The surface this binder covers runs across strands, loops and a largely hydrophobic helical stretch of a bacterial dipeptidylpeptidase IV N-terminal domain-containing protein. The binder is a 72-residue miniprotein with three helices. All structures and outcomes here are computed, and none has been tested by experiment.

Target: MKKKILLLGLISCFITGIFAQENPLWLRYPAISPDGKTIVFNYKGDIYKVSSTGGTAIPLTTNEAYDYNPVWSPDGKQITFASNRHGSFDVFIISSEGGEPKRLTYYSNNEVPSSFTPDGKYVTFSALIQDVNTSILFPSGVLSELYKVPANGGRTEQILSTPAIDATYNNDGNTIFYTDRKGYEDIWRKHHTSAVARDIWKYDITAKKHTKITSFNGEDRNAIVSNDGKSLYYLSEQFNSTFNVCKLDLNNPSSVQQISKLERHPVRFLSKHLKIFCALTMMGKFILKKKEKILKR

Starting binder: GKIEVSLEDLAYNFRAALIMKLIIMLDIDSMSKSERAELLKRLEEMMEEDEDDDGDDEEFQSLKDYIKEGKS

Co-folded model of the target and the binder:
Amino acid sequence: MKKKILLLGLISCFITGIFAQENPLWLRYPAISPDGKTIVFNYKGDIYKVSSTGGTAIPLTTNEAYDYNPVWSPDGKQITFASNRHGSFDVFIISSEGGEPKRLTYYSNNEVPSSFTPDGKYVTFSALIQDVNTSILFPSGVLSELYKVPANGGRTEQILSTPAIDATYNNDGNTIFYTDRKGYEDIWRKHHTSAVARDIWKYDITAKKHTKITSFNGEDRNAIVSNDGKSLYYLSEQFNSTFNVCKLDLNNPSSVQQISKLERHPVRFLSKHLKIFCALTMMGKFILKKKEKILKR
Amino acid sequence: GKIEVSLEDLAYNFRAALIMKLIIMLDIDSMSKSERAELLKRLEEMMEEDEDDDGDDEEFQSLKDYIKEGKS
């Protein structure tokens, strides 16, 4: 009886020791490729590329500057990112296979890419303004204005003169969905613990009409409008202390549907999280195979 | 240099963002009921091929319900 208790204790220590040696890396700012096969992310100030199923990650950028917020082109051949290698953050573009990054923007304000236009010809970006740095001397000096620049270089063009961040086009390219952070300076100065209220807007390019859709609280966590323009997807901690996918019906914005019920990942539940991620990756592979059959026809 | 990134590292850091991107990339909201049923059947087959006896985990069940009916 005492020997069985001692053996169970030794097995428990061995299992605990195994899990204690598997410390997760701190990876940030993920972007998944259009085909779902590749993930790019920030690690220690550089952009890395890895298979969506894990393995060896290679650095795409090696500059000593801080490179972050990668965005894939629609064809998966190019990646934009923000870099402070020339002082403020500017938009750069690089081949998804690596090589020399090309600088796309030259303003003194911080600039962060949000998306490509659907045809892949332009990169959209917004100017980010911090309260501590208030000397805005040029036309881009208003909060979070939306611009585009040719992906192959050229003249920057303003898209919206209203405050706008995290802008995305719908698939037909006629609608832009964007976030307006009305309390940015006030909240930044007052609290480091409070969520910032955000307004989601729709801009009809043909009609030149802005329509406010809804507001939500929280850190900006990749709020994205569905392809049909009827739903908003976003990440929220509102149901528990971990981020989960939420869906909002834009025709009934008081209703929020929680799509995922992910819980905090303790080390002792590693196999459960691996199963979830494996199944999601397999869903992506299934859909890509279906698309390949259609295209071959 | 190069670093080794496990599937655990990806799930630990990015799982909610990856779920959201996959939902959008798959365009699940535009699928018909029959297309959703086919996708769900294929997902469940892939989970069985992965030798996962817990295919009805609560975290997956919410996603499967969304695929099936458009709500979780």
């Amino acid at each position: 009886m005492k020997k069985k208790i001692l053996l169970l204790g030794l097995i428990s220590c061995f299992i605990t020791g195994i899990f204690a040696q598997e410390n997760p890396l701190w990876l940030r700012y993920p972007a998944i490729s259009p085909d779902g096969k590749t993930i790019v992310f920030n690690y220690k100030g550089d952009i890395y590329k890895v298979s969506s199923t894990g393995g060896t990650a290679i650095p795409l950028t090696t500059n000593e500057a801080y490179d972050y917020n990668p965005v894939w082109s629609p064809d998966g051949k190019q990646i934009t990112f923000a870099s402070n290698r020339h002082g403020s953050f500017d938009v750069f573009i690089i081949s998804s296979e690596g090589g020399e990054p090309k600088r796309l923007t030259y303003y003194s304000n911080n600039e962060v890419p949000s998306s490509f236009t659907p045809d892949g010809k332009y990169v959209t970006f917004s100017a980010l303004i911090q309260d501590v740095n208030t000397s805005i001397l040029f036309p881009s000096g208003v909060l979070s204005e939306l611009y585009k620049v040719p992906a192959n270089g050229g003249r920057t063009e303003q898209i919206l003169s209203t405050p706008a961040i995290d802008a995305t086009y719908n698939n037909d390219g006629n609608t832009i969905f964007y976030t307006d952070r009305k309390g940015y300076e006030d909240i930044w100065r007052k609290h480091h613990t409070s969520a910032v209220a955000r307004d989601i807007w729709k801009y009809d390019i043909t009609a030149k009409k802005h329509t406010k859709i809804t507001s939500f609280n929280g850190e900006d966590r990749n709020a994205i409008v569905s392809n049909d323009g009827k739903s908003l997807y976003y990440l929220s901690e509102q149901f528990n202390s971990t981020f989960n996918v939420c869906k909002l019906d834009l025709n009934n914005p008081s209703s929020v549907q929680q799509i995922s019920k992910l819980e905090r990942h303790p080390v002792r539940f590693l196999s459960k999280h691996l199963k979830i991620f494996c199944a999601l990756t397999m869903m992506g592979k299934f859909i890509l195979k279906k698309k390949e059959k259609i295209l071959k026809r | 240099g190069k670093i080794e990134v496990s599937l655990e590292d990806l799930a630990y850091n990015f799982r909610a963002a990856l779920i959201m991107k996959l939902i959008i990339m798959l365009d699940i909201d535009s699928m018909s009921k029959s297309e959703r049923a086919e996708l769900l059947k294929r997902l469940e087959e892939m989970m069985e091929e992965d030798e996962d006896d817990d295919g009805d985990d609560e975290e997956f069940q919410s996603l499967k319900d969304y695929i099936k009916e458009g709500k979780s």

Residues belong to the binder unless marked as the target's. Each mutant is made from, and compared with, the best design so far.

Problem: What do I to R at position 67 and S to R at 72 do to binding?

Solution: They are predicted to impair it severely, leaving no reliable pose. Neither original residue steadily touches the target, so contacts do not explain this.

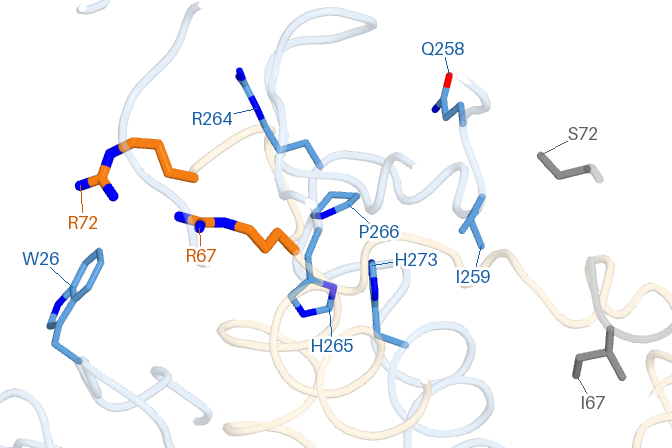
Arginines 67 and 72 overlaid on the earlier pose with target Q258, I259 and H265 (old side chains gray, new orange, target blue). Only one of the repeated predictions is pictured each time, with dashes for its possible hydrogen bonds; only those that persist from model to model count as bonds in the text.

Problem: Would a mutant with M to I at position 20, D to T at 27, L to Y at 43 and S to L at 72 outcompete the starting design?

Solution: No, it is predicted to lose badly and cannot be placed confidently. M20 nestles against target Y233, L235 and V245, and D27 hydrogen-bonds to target N227. Shorter, branched isoleucine may fit poorly, though any of the mutations could contribute.

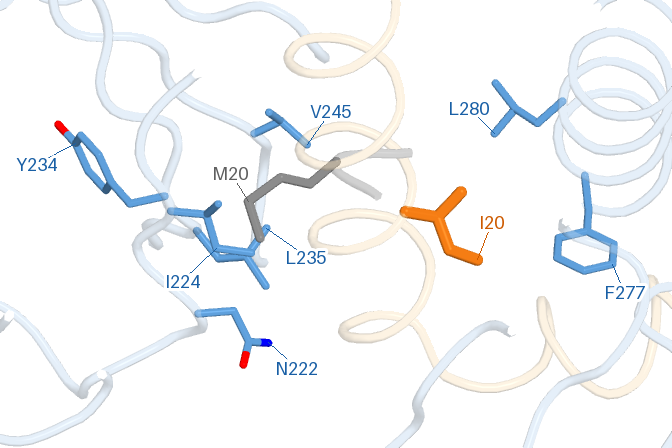
M to I at position 20, overlaid on the earlier pose with target Y234, L235 and V245.

Problem: Would you expect R to L at position 15, A to P at 16 and K to R at 21 to help engagement?

Solution: No, predicted engagement is about the same, so they are dropped. L15 gives up hydrogen bonds to target E263 and H273 but reaches target F277. P16 adds target L235 and L262, and R21 adds target I224. Extra packing may offset the lost bonds.

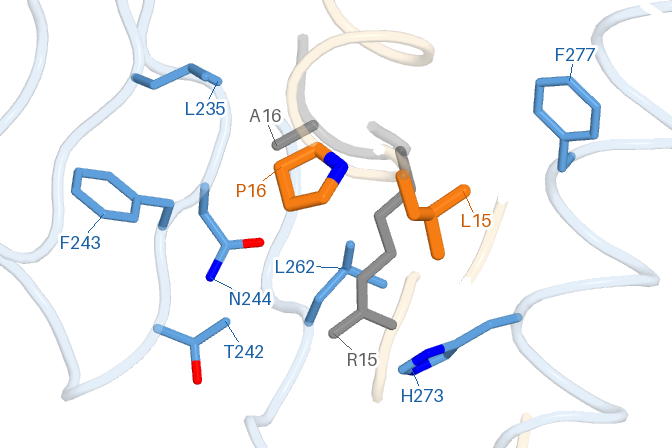
R to L at position 15 and A to P at 16, with target F243, L262 and H273.

Problem: Can D to F at position 9, F to V at 14, M to Q at 46 and Y to D at 66 produce a stronger binder?

Solution: No, the prediction falls far short, with no dependable pose. F14 lies against target L27, P30, I39 and F41, while Y66 hydrogen-bonds to target Y233 and K247. Removing both rings plausibly removes important anchors.

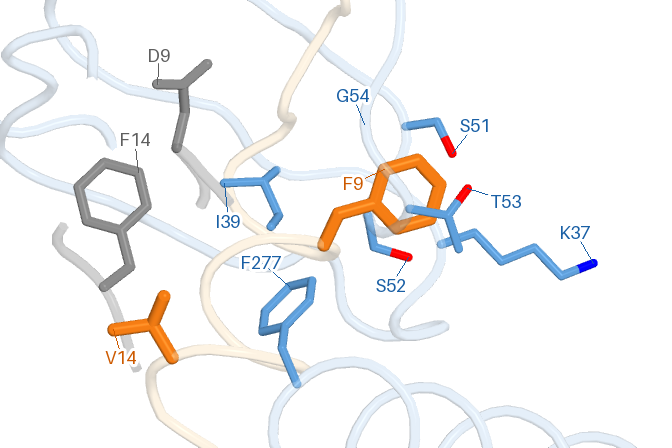
F to V at position 14 and D to F at 9, overlaid on the earlier pose with target I39, S52 and F277.

Problem: Are L to Q at position 7 and A to N at 16 worth making?

Solution: Probably, yes. A binding gain is predicted, and both are kept. Q7 trades hydrophobic packing against target L274, F277 and C278 for a hydrogen bond to the backbone of target T53. N16 bonds to the backbone of target F243, a residue alanine merely rested against, and touches target L235. Amides may suit these accessible backbone groups.

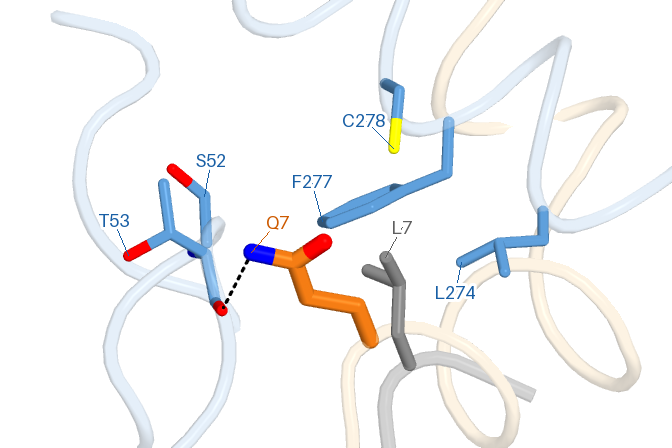
L to Q at position 7, with target T53, L274 and F277.

Problem: How do K to F at position 2, D to M at 56 and K to H at 71 affect binding?

Solution: Little effect is predicted, and none is kept. F2 retains target T56 and I58 and adds target P59. M56 settles against target F269, K272 and H273, where aspartate hardly reached, and position 71 stays peripheral. More contact need not mean a better interface.

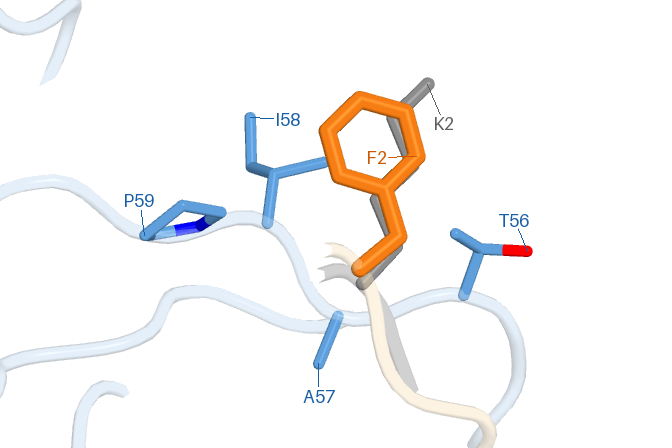
K to F at position 2, with target T56, I58 and P59.

Problem: Would a mutant with K to T at position 2, L to A at 39, E to N at 59 and F to Y at 60 outcompete the best design so far?

Solution: Yes, it is predicted to, and it takes over. N59 leaves target F269 to hydrogen-bond with the backbone of target K261. Removing a negative charge near target E263 may also help. T2 keeps lysine's partners, while A39 and Y60 touch less than their predecessors. Position 59 is a plausible but unisolated source of the gain.

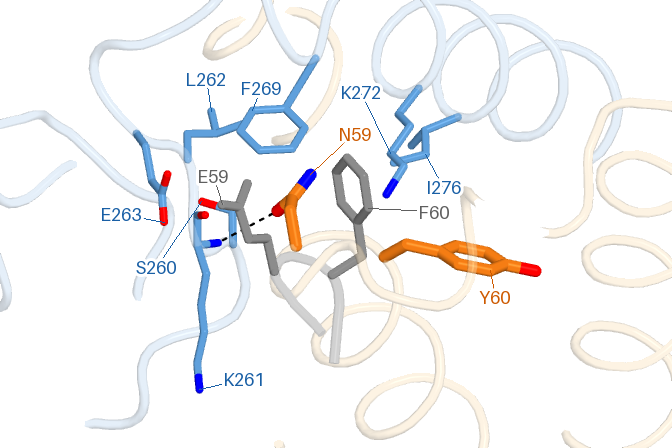
E to N at position 59 and F to Y at 60, with target K261, E263 and I276.

Problem: Would you expect A to V at position 11, R to E at 15, E to A at 48 and D to L at 54 to aid engagement?

Solution: Yes, modelled binding improves, and all are carried forward. V11 packs against target L270, H273, L274 and F277, apparently filling space alanine left open. E15 hydrogen-bonds to target H273, replacing arginine's bond to the target E263 backbone. L54 adds contact with target K275, while position 48 stays off the interface.

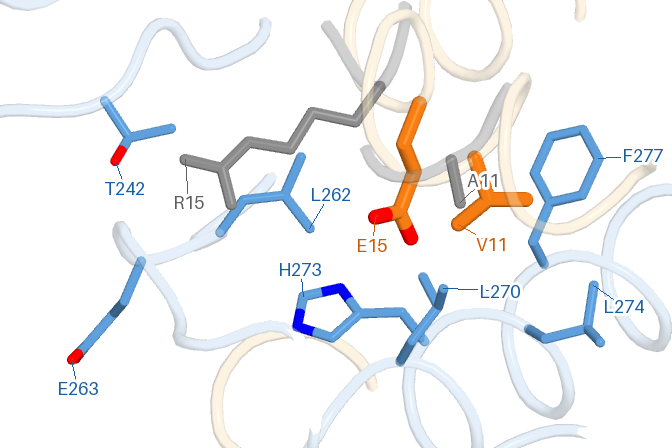
R to E at position 15 and A to V at 11, with target L270, H273 and F277.

Problem: Can a mutant with N to P at position 16, E to P at 58 and L to I at 63 out-bind the best design so far?

Solution: Yes, by prediction it can, and it is adopted. P16 exchanges asparagine's hydrogen bond for broader packing on target L235, F243 and L262. P58 still only grazes target K261, and I63 keeps target I259 and L280. Proline's nonpolar ring seems suited to position 16, but it also appeared in an earlier tie, so its companions may matter.

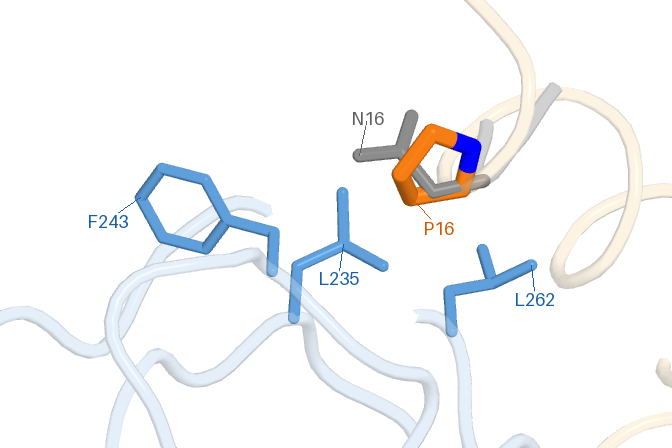
N to P at position 16, with target L235, F243 and L262.

Problem: Are V to E at position 11, K to G at 21, N to D at 59 and S to T at 72 worthwhile?

Solution: Probably not, as binding is predicted to fall sharply. E11 loses valine's contacts with target L270, H273 and F277, perhaps because charge suits that greasy patch poorly. G21 forfeits hydrogen bonds to the target backbone at S33 and P34, D59 loses the bond to target K261, and T72 leaves target Q257.

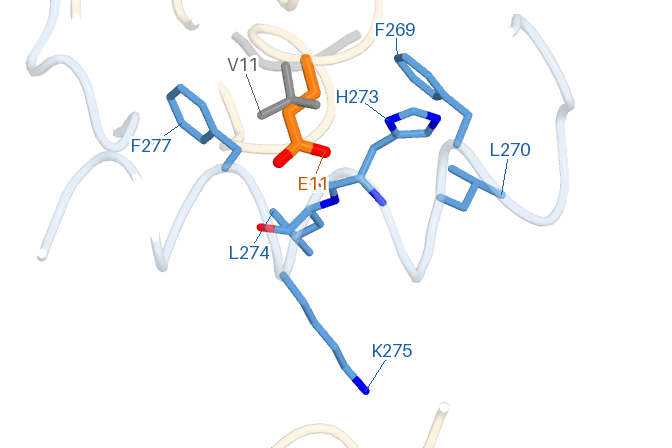
V to E at position 11, with target L270, L274 and F277.

Problem: What do E to L at position 15, E to P at 38 and Y to F at 60 mean for binding?

Solution: A large predicted loss. L15 cannot hydrogen-bond to target H273, P38 loses a salt bridge to target K290, and F60 loosens from target I276. Since L15 was tolerated in an earlier mutant, proline distorting the binder's second helix is a reasonable suspect.

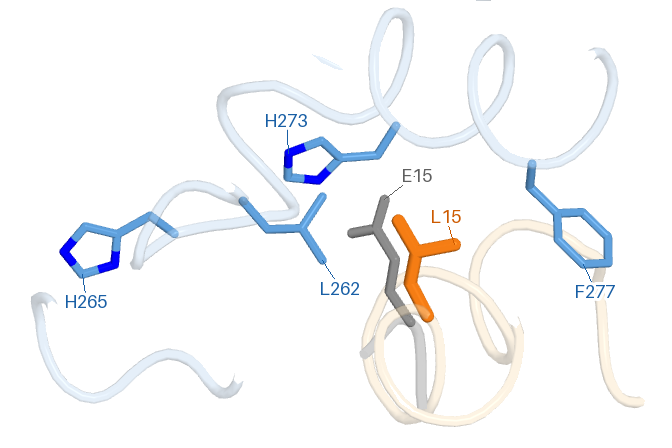
E to L at position 15, with target L262, H273 and F277.

Problem: Would a mutant with L to T at position 26 and G to L at 70 outcompete the best design so far?

Solution: No, it is expected to lose heavily, and it adopts a different pose. L26 rested against target M283 and I287, whereas T26 meets target H265. Position 70 has little contact either way, which suggests that losing leucine's hydrophobic bulk matters.

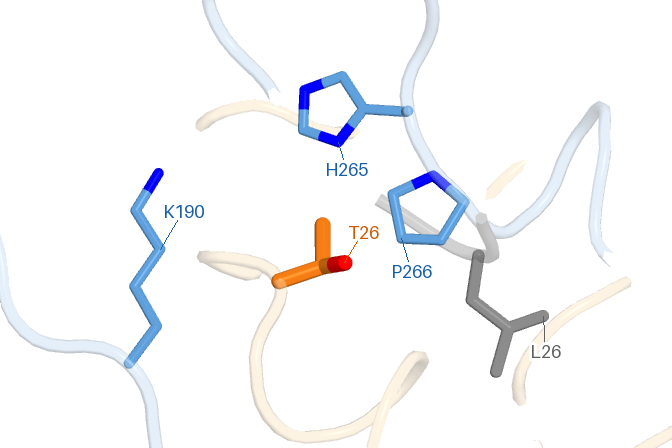
L to T at position 26, designs superimposed, with target H265 and P266.

Problem: Would you expect P to S at position 16, K to V at 21, L to A at 26 and L to M at 43 to help?

Solution: No, they are predicted to hinder engagement greatly. The pose shifts, taking S16 to target P30, V21 to target V245, F277 and L280, and A26 to target Y233. Of these positions, only 43 keeps its partners. Shrinking several side chains probably lets the first helix slip.

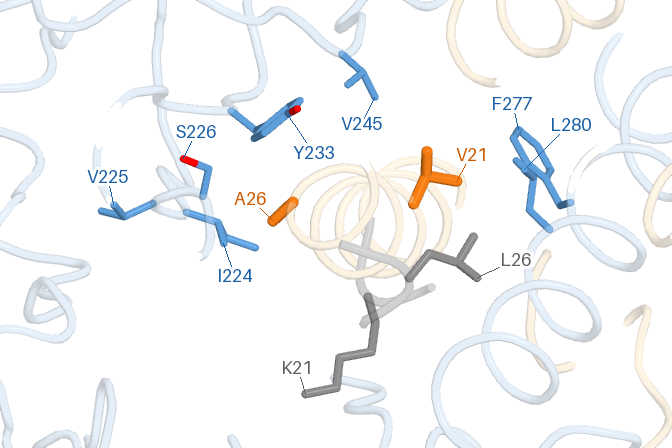
L to A at position 26 and K to V at 21, designs superimposed, with target Y233, V245 and F277.

Problem: Can M to L at position 20, A to G at 39, N to S at 59 and I to L at 63 give tighter binding?

Solution: No, predicted binding falls far short. L20 misses target N222 and Y234, which methionine reached, and S59 loses the bond to target K261. G39 and L63 only brush the target, and glycine may also weaken the second helix.

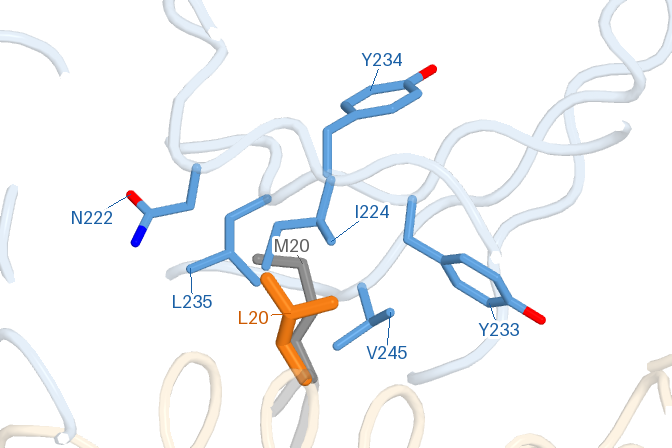
M to L at position 20, with target N222, Y233 and Y234.

The overall best is the mutant that introduced P16, P58 and I63 together. It has a confidently modelled interface and is predicted to bind far better than the start.

Final binder: GTIEVSQEDLVYNFEPALIMKLIIMLDIDSMSKSERAEALKRLEEMMAEDEDDLGDDPNYQSIKDYIKEGKS

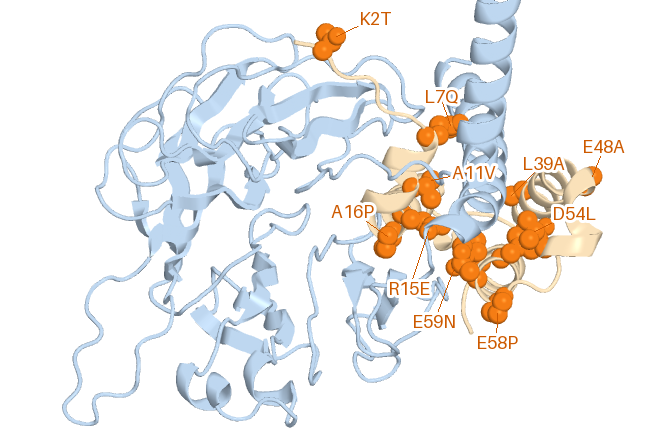
The final complex, with the target pale blue, the binder pale orange and side chains changed from the start as orange spheres.

The predictions favor a binder whose first helix carries the interface, with compact nonpolar residues at 11 and 16, an aromatic ring at 14, methionine's reach at 20 and leucine's bulk at 26. Around that core they favor hydrogen-bonding side chains: E15 for target H273, K21 and N59 for the target backbone, and Y66 for target Y233 and K247. They disfavor charge at 11, smaller or more branched anchors at 14, 20 and 26, and proline or glycine at 38 and 39. Because the mutations always came in groups, each preference remains an inference.